# Editing a minibinder against LptE

The binder covered a run of β-strands on LptE, the lipopolysaccharide-assembly lipoprotein of Pseudomonadota, along with a neighbouring loop and one face of a helix.

Target sequence: MGLHKVLKFLFAFLILMPISGCQHQLINSKTKEFNAIEFNPKISSSFKSKSKKYLVQITDMGHPKLIIHGLDYKKRNLFSGSSARPTQIEILGELSYEVIALEGRQRGIISVNTQLPSNEPNPQAEISAQNKLINELEFLLLERLVQELHLIEN

Starting binder, 92 residues: SEWYSLEYLQIANKAEQLDKSEEEYEELKEYAKEHPEFFQEDYEDTKQAIKELEELIEKYKDDEYLYNYNKTMLEKAKKYLEVMEKIMEELQ

A model of the two together, with the target as the first chain:
Amino acid sequence: MGLHKVLKFLFAFLILMPISGCQHQLINSKTKEFNAIEFNPKISSSFKSKSKKYLVQITDMGHPKLIIHGLDYKKRNLFSGSSARPTQIEILGELSYEVIALEGRQRGIISVNTQLPSNEPNPQAEISAQNKLINELEFLLLERLVQELHLIEN
Amino acid sequence: SEWYSLEYLQIANKAEQLDKSEEEYEELKEYAKEHPEFFQEDYEDTKQAIKELEELIEKYKDDEYLYNYNKTMLEKAKKYLEVMEKIMEELQ
């Protein structure tokens, strides 16, 4: 009888422990750790700086290496019916990456798009609007990258 | 609708960052030392972009908006190429 009561306390205690552990593990779901992180030289320091909020370098051979191979943007004009002038622009960002671990290499592409009302008074205003959209897309690309990297791991 | 590349804008932004930051220049130089093959690819891609922009300027010479847009991008791409050439010379 004493053994059964002790087992019941241990079983109840074990049930409660996983709940607390799950809360602890969710704290850093927005980041991913790597032994090394490399960037293609075409990738801006602005993107690399933003990436530090998401991609953490840990000098530990048990962690994989990440290579960011490319970061490319495309745009298209969106029209609404009778107007010959576009009403919105859509910018697509594509981030290509490779993860190198002991068990092998995995490559992937993250794609994110966003839309903005067409703002076309002059070329400098167009450049400024596109840069603002790209800045927003960089955060979204990094968020999606980390989400994908967590899915690959488990 | 047709998709248009923003590669020229990315090069222009890189050139602007290099113009404003000694830290950016030193990082690019360090990258050229550590990854000379990738640095050379970026150099060749930038030369190709300049060639393409010169063609676009001529193609759209009668379109004030596109002419000025492409001319702005060309000026920035040439600045970026000059920085890379300076780094290549320093590392000889």

The binder's N-terminal loop lay along target Y73 to N77, its second and third helices met target P41 and K42, and its fourth rested on target P123 and I127. All structures and outcomes here were computed, not measured. Each step edited the template, meaning the best design up to that point.

## Step 1: Y4A+L6Q+F38Y

The short version for Y4A+L6Q+F38Y: likely no change in binding. Binder positions 4 and 6 lost their backbone hydrogen bonds to target K75 and Y73, while Y38 added target K42 to its P41 contact. Gains elsewhere, including a hydrogen bond to target N131, may have compensated. The template stayed.

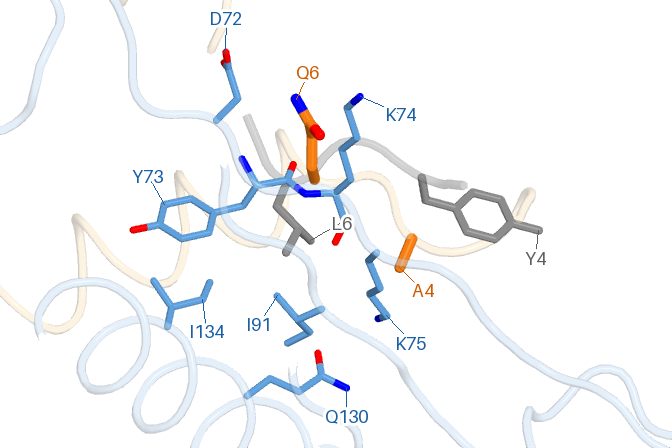
L6Q and Y4A near target Y73, K74 and K75, with old side chains gray, new ones orange and target residues blue. Each close-up shows one of several predicted models, with close polar atoms joined by dashes; only those that persist from model to model count as bonds in the text.

## Step 2: Q10N

Q10N was expected to lower affinity and was dropped. In the first helix, binder Q10 had only grazed target L71 and Y73. Asparagine's shorter reach may have mattered, but the variant could not be placed reliably.

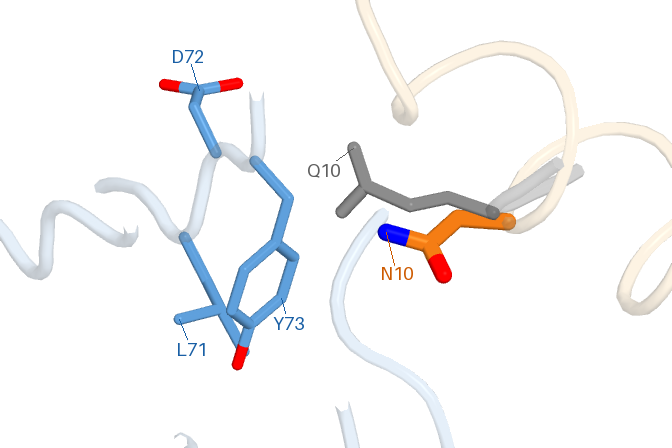
Q10N beside target L71, D72 and Y73.

## Step 3: A12L

Against the template, A12L computed as negative for binding and was discarded. Binder A12, also in the first helix, had no consistent target contact, and the bulkier variant's placement was uncertain, so contacts offered no explanation.

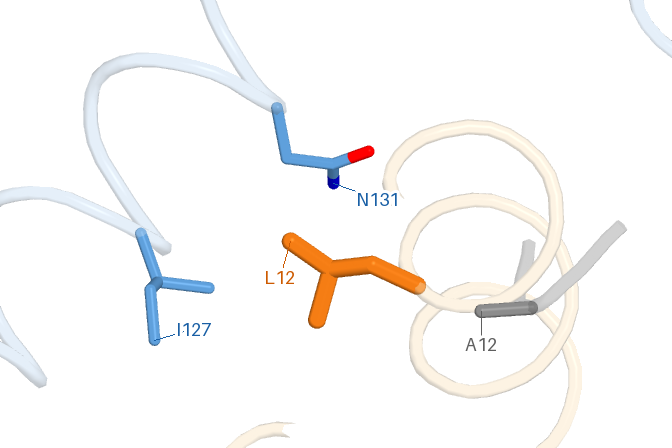
A12L near target I127 and N131.

## Step 4: L6E+L9F+E24R

L6E+L9F+E24R probably bound far more loosely and was rejected. Binder L6 had lain against target Y73 to K75, L9 against target Q130 and N131, and E24 had hydrogen-bonded to target S45. Added charge, extra bulk or the charge reversal could each have hurt; no dependable pose emerged.

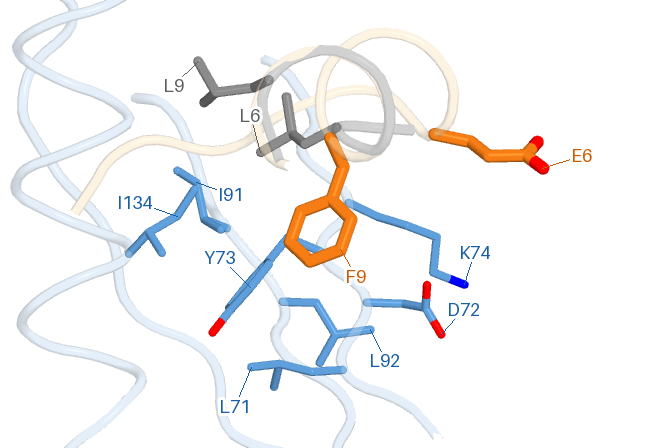
L6E and L9F overlaid on the earlier pose, near target Y73, I91 and I134.

## Step 5: E2N

Here E2N kept predicted binding steady, and the template stood. Both side chains merely brushed target K75 and R76, suggesting that this loop position's negative charge contributed little.

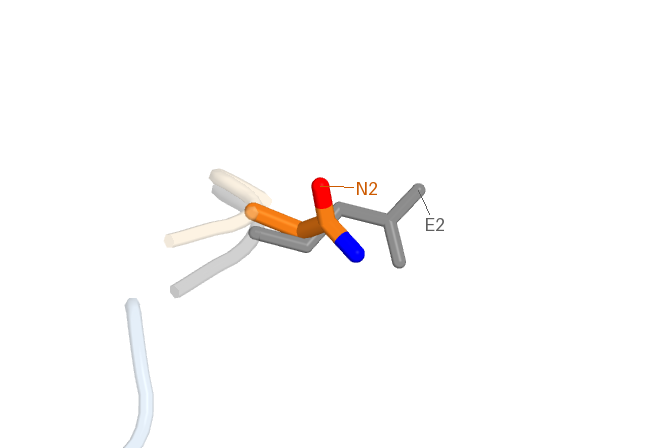
E2N, with no target residue close enough to draw.

## Step 6: E24P+Y31L+Y69K

The short version for E24P+Y31L+Y69K: likely much worse binding, so it was set aside. Binder Y31 had rested on target N40 and P41, and Y69 on target P123 and I127. Both rings were removed, and proline, which often disrupts helices, replaced the partner of target S45. Without a trustworthy pose, the cause stayed unresolved.

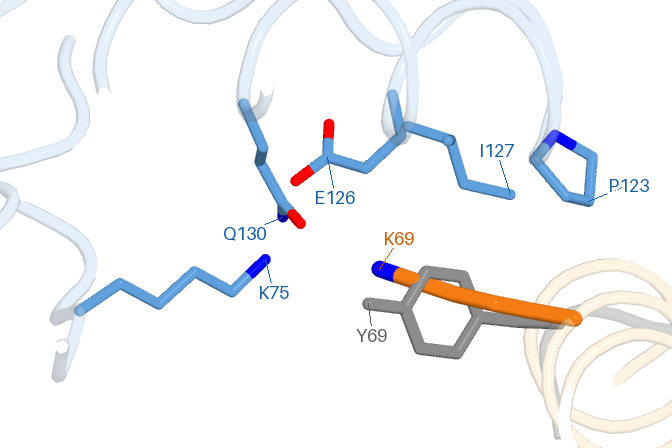
Y69K overlaid on the earlier pose, near target P123, I127 and Q130.

## Step 7: E7I+Y31W+F38Y

E7I+Y31W+F38Y was expected to raise affinity greatly and became the template. Binder W31, in the second helix, kept target N40 and P41 and also reached F39, I67 and H69. In the third helix, Y38 moved from target P41 to I67 and H69 and hydrogen-bonded to E98. Binder I7 only skimmed target Y73. The two rings plausibly covered a broader patch together, although this step could not divide the credit.

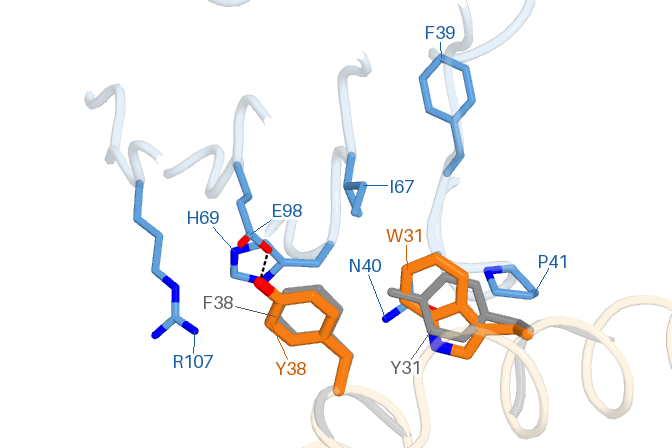
Y31W and F38Y near target P41, I67, H69 and E98, with the old binder overlaid on the new pose.

## Step 8: E27Q+L28F+H35N

E27Q+L28F+H35N computed as negative for binding and was not kept. All three positions lost steady contact. Binder E27 gave up a salt bridge to target K48, position 28 left target P41, and H35's hydrogen bond to target E38 disappeared. Losing these neighbours of binder W31 may have loosened the patch.

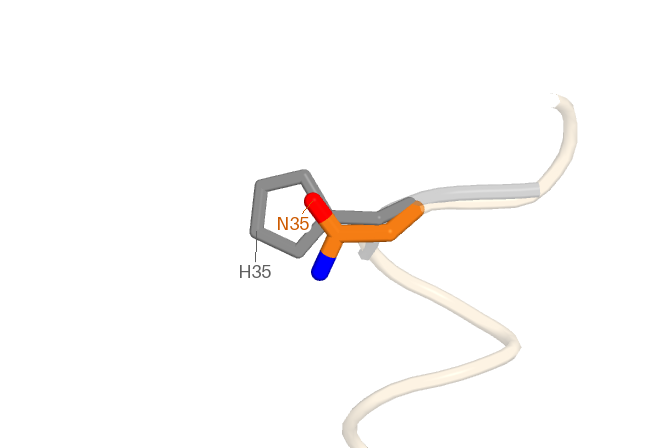
H35N, with the old binder overlaid on the new pose and no target residue close enough to draw.

## Step 9: Y4K+E27M+Y38F

Y4K+E27M+Y38F was probably looser than the template, which remained. Binder K4 preserved the backbone hydrogen bond to target K75. However, uncharged M27 lost the salt bridge to target K48, and F38, lacking a hydroxyl, lost the hydrogen bond to target E98 along with the I67 contact. Either change could have been responsible.

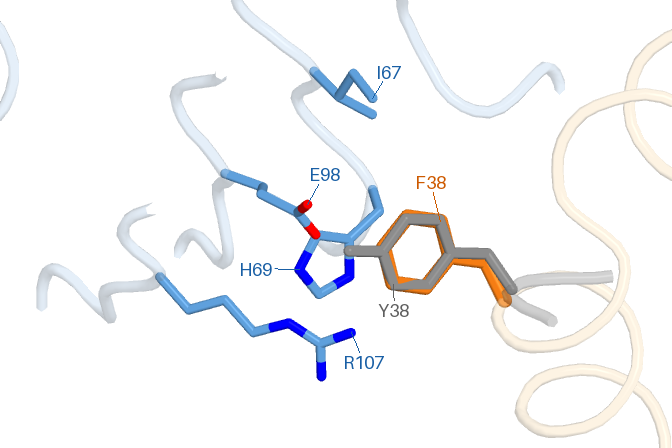
Y38F beside target I67, H69, E98 and R107.

## Step 10: E2Q

Here E2Q left modelled binding about level and was not adopted. Like asparagine, glutamine hardly reached target K75 and R76. Binder Y38 gained a hydrogen bond to target R107 without evident benefit.

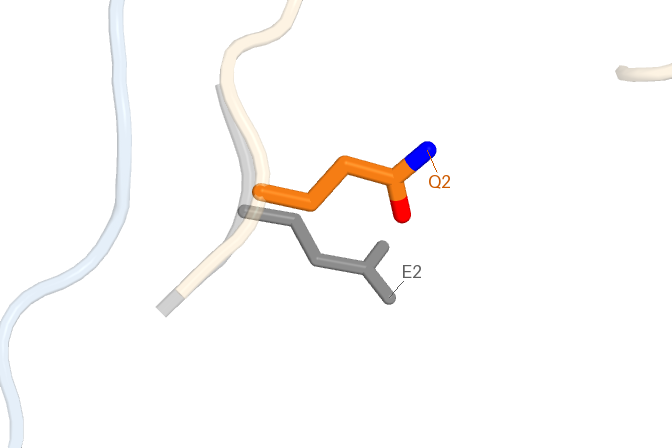
E2Q, with no target residue within drawing range.

## Step 11: L28I

The short version for L28I: likely better binding, making it the new template. Both side chains sat against target P41, and isoleucine's branching may have fitted the proline ring more snugly. Elsewhere, binder Q10 gained contact with target L71, and W31 with target E38. The predicted gain came despite binder E27 losing its salt bridge, suggesting that this pairing was dispensable.

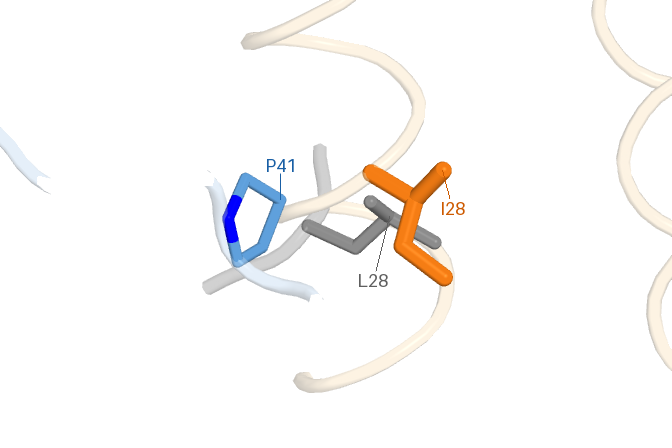
L28I against target P41.

## Step 12: S1M+E2M+Y65W

S1M+E2M+Y65W was expected to lower affinity sharply and was rejected. Binder M1 lost serine's hydrogen bond to the target N77 backbone, while M2 stayed peripheral. In the fourth helix, W65 traded target Q124 and I127 for new contacts, including R85 and E126. The pose shifted, and binder L6 and Q10 lost hydrogen bonds to the target strand, which may have outweighed the gains.

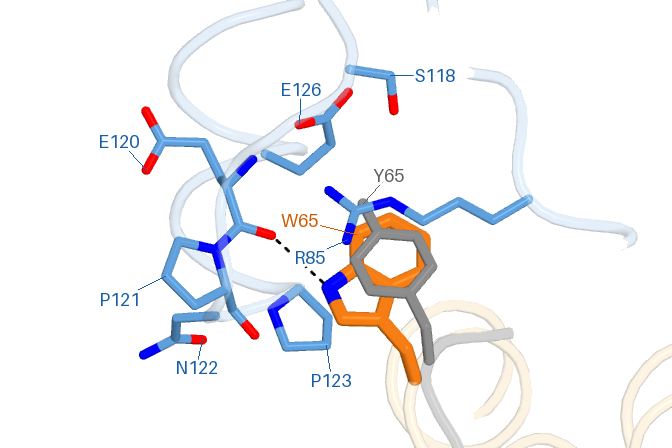
Y65W near target R85, P123 and E126, with the old binder overlaid on the new pose.

## Step 13: W31Y

W31Y computed as strongly negative for binding, so tryptophan stayed. Binder W31 had spanned target E38 to P41, I67 and H69, whereas the tyrosine variant had no reliable pose. This lone reversal isolated position 31 and suggested that the larger double ring was needed to bridge the patch.

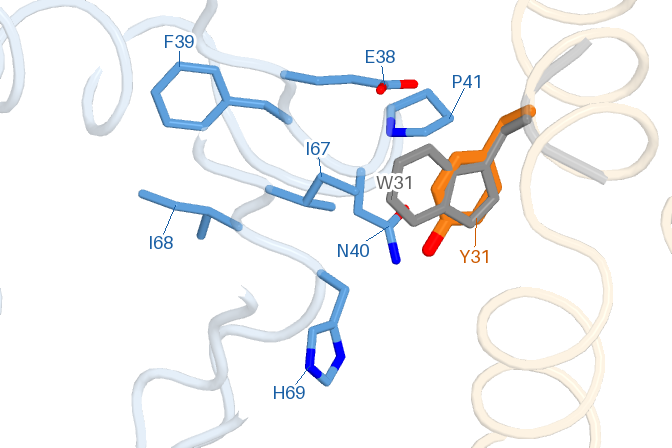
W31Y overlaid on the earlier pose, near target F39, P41, I67 and H69.

## Step 14: S5G+L6Y+Y69H

S5G+L6Y+Y69H probably bound far more weakly and was discarded. Binder Y6 touched only target K75, losing the backbone hydrogen bond to Y73, and H69 no longer held target I127. Glycine at the lightly engaged position 5 may have made the loop more flexible. No single edit could be blamed.

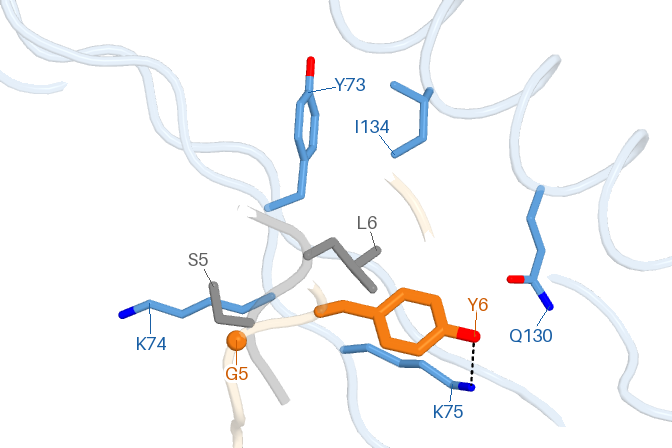
L6Y and S5G near target Y73, K74 and K75.

## Step 15: S1L

Here S1L lowered predicted binding and was dropped. Leucine reached target F79 but, like methionine earlier, lost the hydrogen bond to the target N77 backbone. The nonpolar contact apparently did not repay that loss.

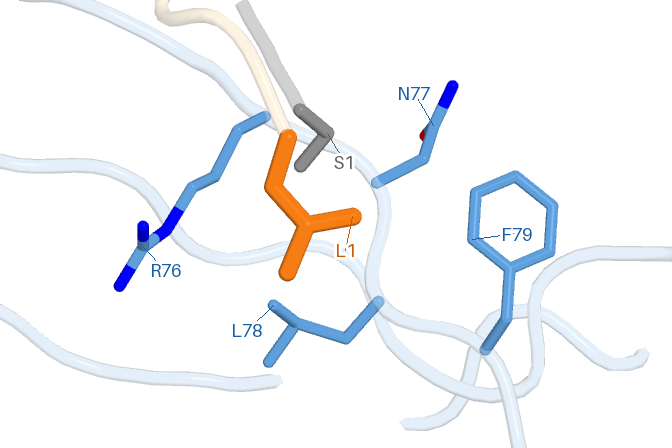
S1L near target R76, N77 and F79.

## What the predictions favored

The best design carried E7I+L28I+Y31W+F38Y and was predicted to bind far better than the start, with a confidently modelled interface.

Final sequence: SEWYSLIYLQIANKAEQLDKSEEEYEEIKEWAKEHPEYFQEDYEDTKQAIKELEELIEKYKDDEYLYNYNKTMLEKAKKYLEVMEKIMEELQ

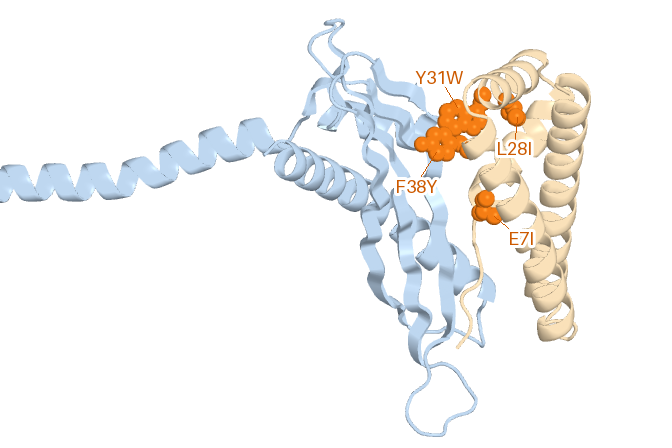
The final complex, with the target pale blue, the binder pale orange and the changed side chains as orange spheres.

Above all, the predictions favored tryptophan at binder position 31, spanning target P41, I67 and H69. Beside it they preferred isoleucine at 28 against target P41 and, less certainly, tyrosine at 38, hydrogen-bonding to target E98 and R107.

Along the target strands, the best model kept binder S1's hydrogen bond, W3's broad packing, L6 and Q10. On the target helix it kept the binder's Y65 and Y69, though neither was edited alone. Position 2 tolerated neutral amides.

The predictions argued against a smaller side chain at binder position 31, a shorter one at 10, leucine at 12, and a nonpolar replacement for S1.